# Side-chain replacements in a minibinder against an NlpE domain protein

The target is an NlpE N-terminal domain-containing protein from Flavobacteriia.

Target sequence: MKNQILMLAVAGFVLFSCETKKEESVINPDEKQVVDEHNAKNSLDILGTYKGILPCADCEGIETEITLSKDETYTKKMKYLGKDEKVFEEMGDYTWKEDGNTLVLENINSDIVEYFVSENSLTQLDMEGNKITGDLSGKYILNK

Starting binder: QPPYPYYPYPTKNGVNLSEFRYIASRYREEGLTLEEAERLAREKFPYPEFAEAFIEWLRRELQ

In silico complex, binder last:
Amino acid sequence: MKNQILMLAVAGFVLFSCETKKEESVINPDEKQVVDEHNAKNSLDILGTYKGILPCADCEGIETEITLSKDETYTKKMKYLGKDEKVFEEMGDYTWKEDGNTLVLENINSDIVEYFVSENSLTQLDMEGNKITGDLSGKYILNK
Amino acid sequence: QPPYPYYPYPTKNGVNLSEFRYIASRYREEGLTLEEAERLAREKFPYPEFAEAFIEWLRRELQ
Repeated sequence: MKNQILMLAVAGFVLFSCETKKEESVINPDEKQVVDEHNAKNSLDILGTYKGILPCADCEGIETEITLSKDETYTKKMKYLGKDEKVFEEMGDYTWKEDGNTLVLENINSDIVEYFVSENSLTQLDMEGNKITGDLSGKYILNK
Repeated sequence: QPPYPYYPYPTKNGVNLSEFRYIASRYREEGLTLEEAERLAREKFPYPEFAEAFIEWLRRELQ
């Protein structure tokens, strides 16, 4: 309880005073919004088919293929190994996030999954758009 | 769209709640008790951490 009183005067003013006053200068959108160098969107050929076996809760794995096409559409095929012999298929559109390194795949039912893009891979991201952590984190990669 | 799964993407630790909901609905259709569902999940899930996450989630959902 006593530590809270001690911290009020210092932390509050430092955090508050830093950022708001400098924003009066002319905002240059080019420097804030444009990251036009060395990202996947402007550097990589992302078209083609990516494959991997993703973790499954109650099956051996999800054999997954994602094909990215030039018209900004994708197809995804999924087979639940050890559970179902069917190949499930979906289609939709992909768009880039502002960072130019993350694809947003949206199917016709408005379900969204995000992927981090590397030279020859897609890495499936979590619900918040962050890399998945924990013991299985390395298993969310699809390779070209 | 197939009923299993529609895919909201996984949580931070790789848990897919859509899969959990689907599995729970199947266990309910089979008439499993909570104890039976927990035992089956530990037997059937390839990743023990997903099995324990499912059991924890299921206990919260069943009230």

Every structure and outcome here comes from computational prediction, and none from a laboratory measurement.

## Round 1: P10N

P10N ranks far higher than the starting design and becomes the reference. In the binder's N-terminal loop, P10 shares a backbone hydrogen bond with target M127 and rests against I132, whereas N10 only grazes these residues and D126. The binder shifts: its Y6 gains a hydrogen bond to target K76, and its P8 meets target M127. The gain may come from this resettling of the loop.

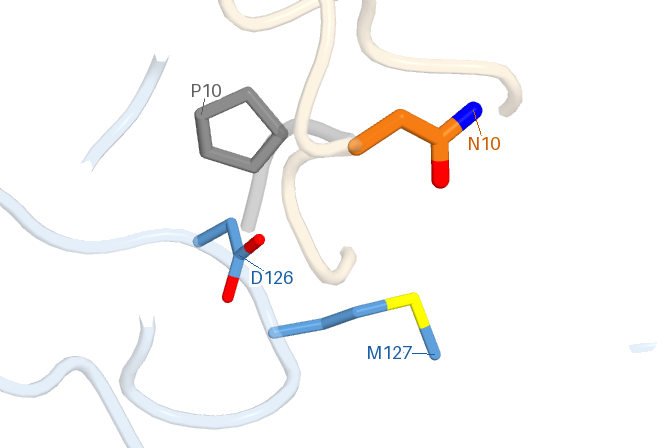
P10N beside target D126 and M127, with the old binder overlaid on the new pose, the old side chain gray, the new one orange and target residues blue. These views use one predicted model apiece and draw its polar contacts as dashes; some don't hold up in repeat predictions, and the text doesn't count them.

## Round 2: E35M+F50H

E35M+F50H is a large predicted loss. F50, in the binder's third helix, covers target P55, C56, A57 and L136; histidine keeps only A57 and L136, and the pose moves. A smaller, more polar ring plausibly suits this nonpolar patch less well. Binder position 35 has no stable contact either way, but may still contribute.

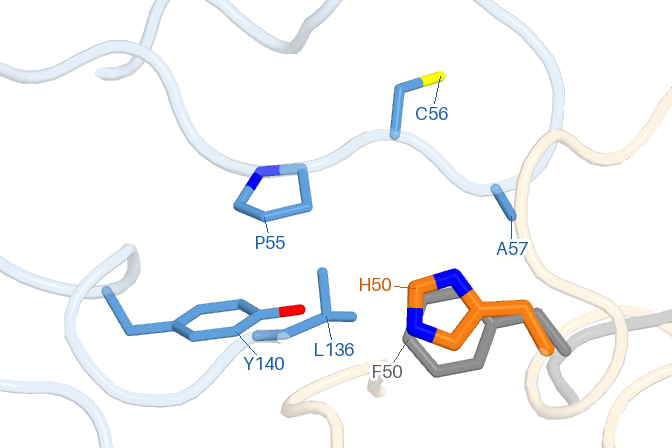
F50H near target P55, C56, A57 and L136, with the old binder overlaid on the new pose.

## Round 3: P3L+Y4L

P3L+Y4L ranks lower than the reference. Both original loop residues lie against target Y80, and binder Y4 hydrogen-bonds to target D58 and K83. Leucine side chains cannot make those bonds, and in the shifted pose L3 disengages while L4 keeps only faint contact. Either replacement could be responsible.

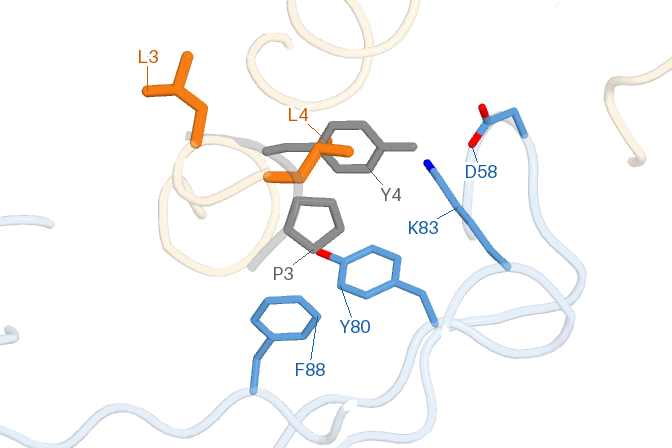
P3L+Y4L with target D58, Y80, K83 and F88.

## Round 4: G31F+L58M

G31F+L58M is predicted to impair binding greatly. Neither the binder's loop residue G31 nor its third-helix L58 has a lasting target contact, yet the variant cannot be placed reliably. The contacts do not explain this; a disturbed binder fold is one possibility.

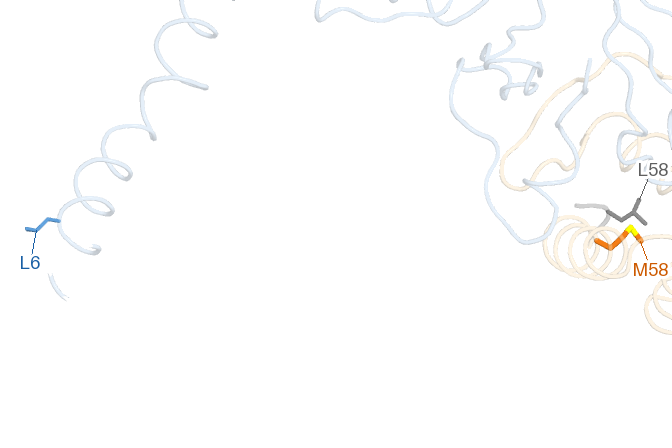
L58M with target L6.

## Round 5: Y9R+I23W

Y9R+I23W ranks far lower. Binder Y9 lies against target Q124 and bonds to M127 through the backbone, while arginine merely brushes M127. In the first helix, W23 keeps isoleucine's contact with target D58 and adds a hydrogen bond. However, the binder shifts and its Y6, P8 and T11 lose contacts, which may outweigh the new bond.

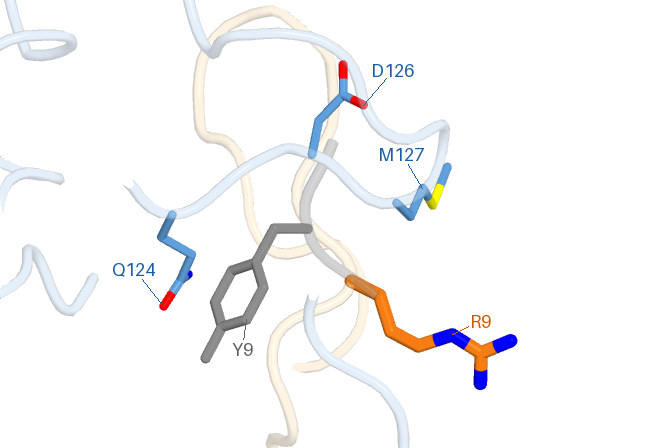
Y9R beside target Q124, D126 and M127.

## Round 6: P8M+F50K

P8M+F50K brings a large predicted loss. Binder P8 had touched target M127, and binder F50 the patch around target P55 and L136; now no dependable pose emerges. Burying a lysine charge on that nonpolar surface is probably costly, though losing proline's rigidity could also matter.

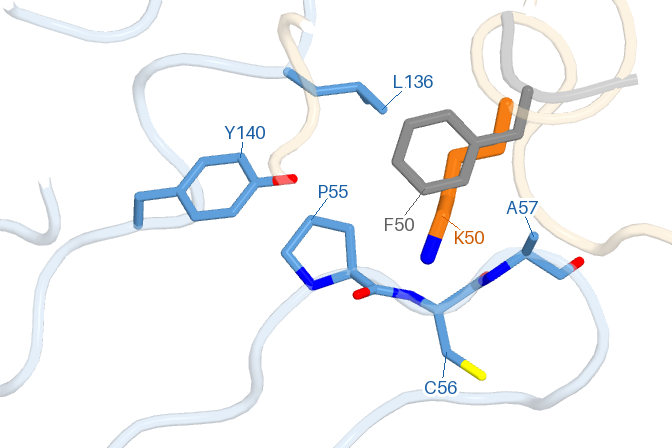
F50K overlaid on the earlier pose, near target P55, C56, A57 and L136.

## Round 7: N10P+S18A+F50Y

N10P+S18A+F50Y is predicted to improve binding, and all three replacements enter the reference. The restored P10 bonds to the backbone of target M127 and contacts I132 and Y140. Binder Y50 keeps an aromatic ring on the patch F50 covered, while first-helix position 18 has no stable contact before or after. As the pose moves, binder Y7 takes over from Y6 in bonding to target K76 and also bonds to target E90.

No single replacement can be credited. Proline's return after round 1 suggests that the preference at position 10 may depend on the surrounding sequence.

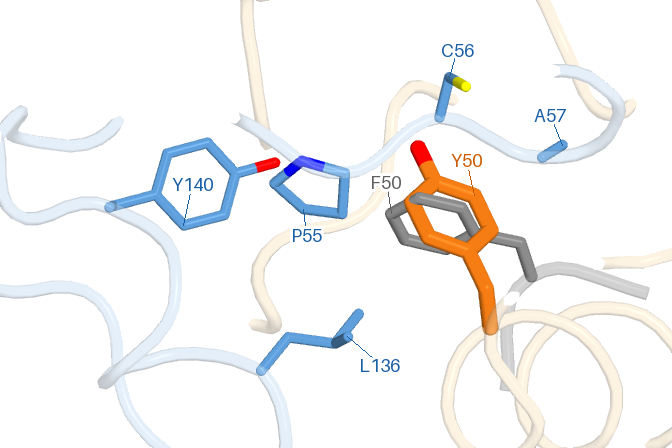
F50Y with target P55, C56, A57, L136 and Y140.

## Round 8: F45Y

F45Y ranks far lower than the new reference. This binder loop residue keeps its contact with target A57 and adds D58, but elsewhere binder Y7 loses its bonds to target K76 and E90. The added hydroxyl may fit poorly here, although the local contacts do not explain the distant losses.

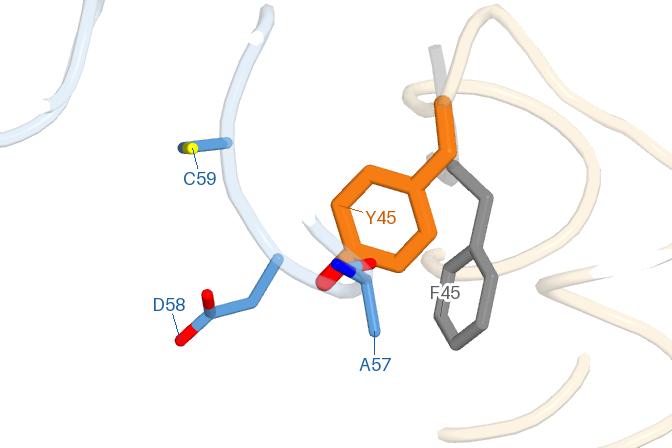
F45Y beside target A57, D58 and C59.

## Round 9: Y6F+Y47F

Y6F+Y47F yields a predicted gain and is carried forward. Binder Y6 only skims target D58, I62 and Y80, whereas F6 makes a backbone hydrogen bond to Y80. In the loop before the third helix, F47 retains tyrosine's packing against target P55, E60, G61 and K139 but gives up a bond to the E60 backbone. Both hydroxyls appear dispensable, though which removal helps is unresolved.

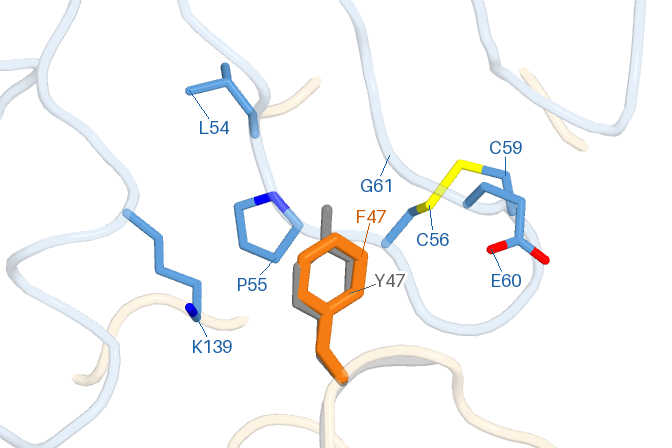
Y47F among target P55, E60, G61, K139 and their neighbors.

## Round 10: F47A

F47A is predicted to impair binding. Alanine keeps none of the ring's contacts with target P55, E60, G61 and K139, and binder E49 loses touch with target D135. A methyl group seems too short to span the surface that either aromatic ring covers.

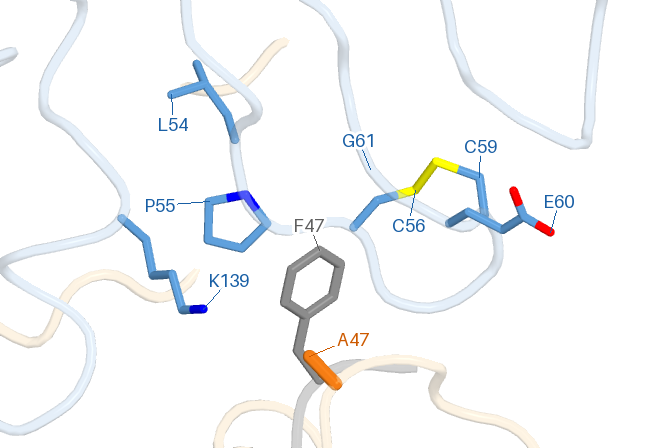
F47A among target P55, E60, G61, K139 and their neighbors.

## Round 11: F6L

With F6L, the design ranks lower. The backbone bond to target Y80 survives, but binder P8 no longer sits against target L54 and I62. The ring may therefore act indirectly, shaping the loop so that P8 reaches these hydrophobic residues.

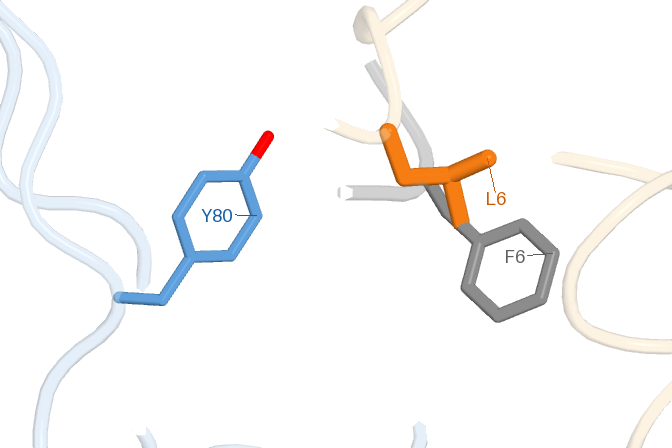
F6L beside target Y80.

## Round 12: K12R+E19L+Y50T

K12R+E19L+Y50T is a large predicted loss, leaving the binder's placement uncertain. In the reference, loop residue K12 pairs backbones with target T133, first-helix E19 bonds to the backbone of target A57, and Y50 covers the adjoining patch. Leucine lacks glutamate's hydrogen-bond acceptors and threonine lacks tyrosine's broad face, so either could loosen the hold around A57.

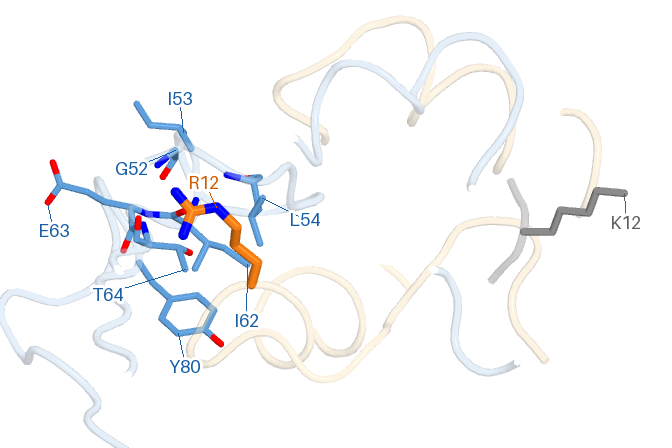
K12R in the variant overlaid on the earlier pose, with target residues including L54, I62 and Y80.

## Round 13: K12R

K12R alone leaves the ranking essentially unchanged, and the reference keeps lysine. Both residues bond to target T133 through the backbone, which likely explains the tolerance. This points to E19L, Y50T or both as the source of the previous loss.

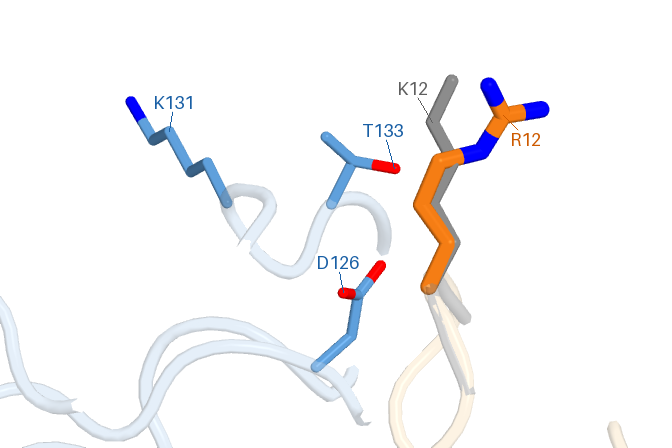
K12R near target D126, K131 and T133.

## Round 14: Y7R+K44R

Y7R+K44R ranks about level with the reference and is not adopted. Binder Y7 hydrogen-bonds to target K76 and E90 and contacts M78 and V113. Arginine keeps M78 and forms a salt bridge with E90, which may offset the contacts it drops. In the binder's second helix, position 44 just grazes target A57 with either side chain.

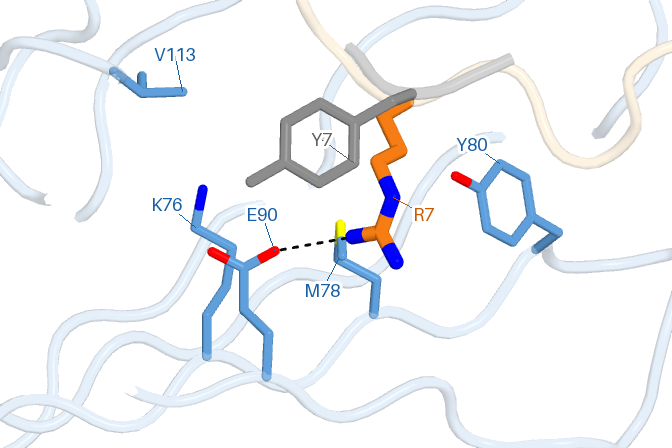
Y7R with target K76, M78, Y80, E90 and V113.

## Round 15: F45N

F45N is predicted to impair binding severely. Asparagine still touches target A57 and adds hydrogen bonds to the C56 and A57 backbone, while binder F47 loses contact with target E60. Together with F45Y, this suggests that position 45 prefers a wholly nonpolar ring to extra polar contacts.

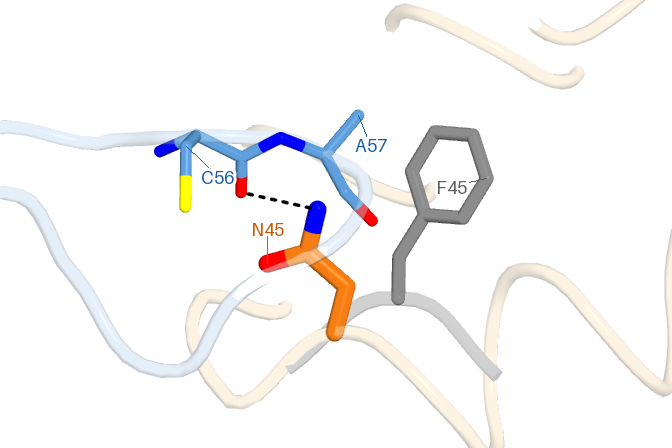
F45N beside target C56 and A57.

## Round 16: P10F+F45I

P10F+F45I ranks far lower, with no trustworthy pose. Phenylalanine adds bulk and removes a backbone constraint where binder P10 meets target I132 and Y140. Isoleucine puts a branched side chain where a flat ring lay against target A57. Either change of shape could be at fault.

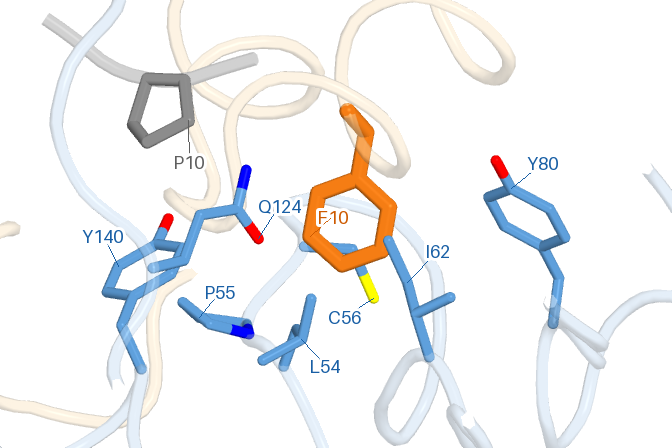
P10F overlaid on the earlier pose, with target residues including L54, I62, Q124 and Y140.

## Round 17: Y9L+G14F+K44F

Y9L+G14F+K44F produces a large predicted loss, and no reliable complex is modelled. In the reference, binder Y9 rests on target M127, the G14 backbone bonds to target Y140, and K44 hardly reaches target A57. A ring in place of glycine may crowd the loop, but that effect is not isolated.

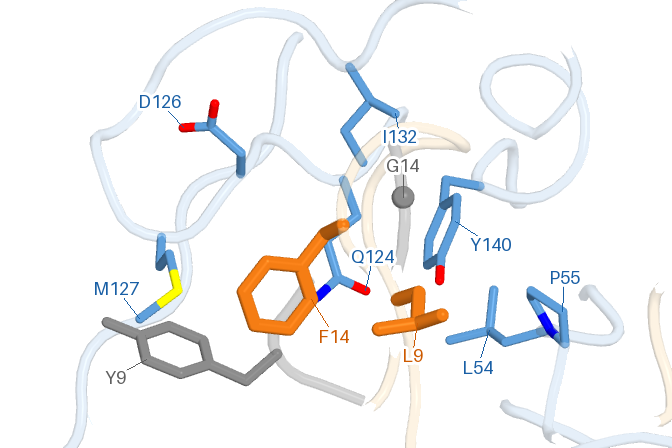
Y9L+G14F overlaid on the earlier pose, with target residues including M127, I132 and Y140.

## Round 18: K12H+F45Y+F47V

K12H+F45Y+F47V ranks far lower and cannot be positioned with confidence. F45Y, facing target A57, was already a large predicted loss alone. Valine also removes the binder ring spanning target P55 and K139, while the effect of H12 on the backbone bond to target T133 is unknown.

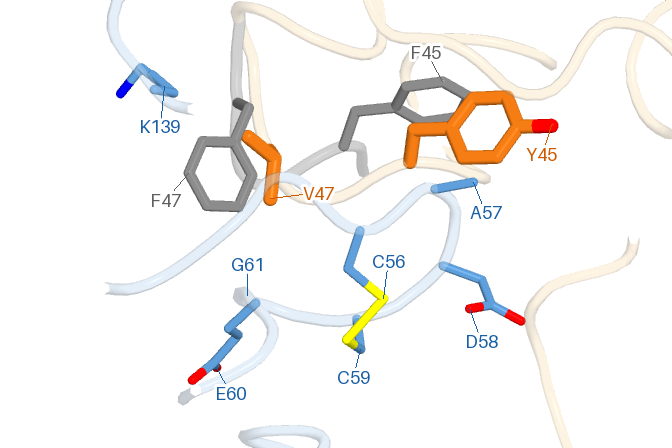
F45Y+F47V near target C56 through G61 and K139.

## The resulting design

The best design is the reference from round 9, which carries Y6F+S18A+Y47F+F50Y relative to the start. It ranks far higher than the starting binder, and its interface is predicted with confidence.

Final binder: QPPYPFYPYPTKNGVNLAEFRYIASRYREEGLTLEEAERLAREKFPFPEYAEAFIEWLRRELQ

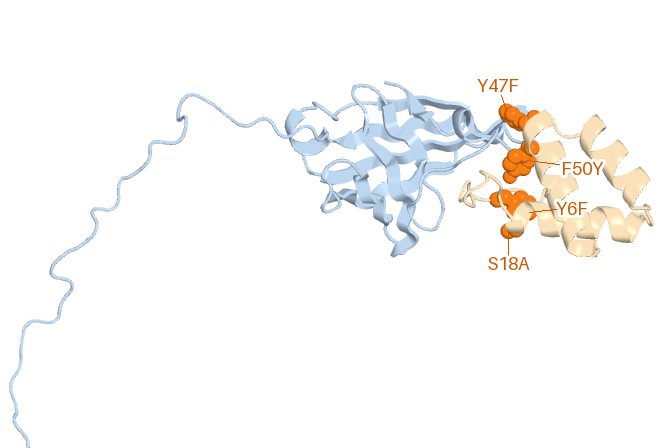
The whole final complex, with the target pale blue, the binder pale orange and side chains that differ from the start as orange spheres.

## What the target wants

The predictions favor aromatic rings around the target's P55 to G61 stretch: binder F45 on A57, F47 reaching across to K139, and tyrosine or phenylalanine at 50 extending to L136. Binder E19 adds a hydrogen bond to the target's A57 backbone, and binder E49 a salt bridge with target K139.

In the binder's N-terminal loop, they favor phenylalanine over leucine at 6, and a partner for target E90 at 7, either tyrosine or arginine. The best design keeps P8 and P10 against hydrophobic target residues, although asparagine at 10 ranks far higher in the starting context. Binder K12 and G14 bond through their backbones, and position 12 also accepts arginine.

The predictions disfavor tyrosine or asparagine at binder position 45 and alanine at 47. Less certainly, because the replacements come in combinations, they also disfavor smaller polar or charged residues at 50 and bulk at 10 or 14. An added hydrogen bond is no assurance of a predicted gain when contacts elsewhere slip.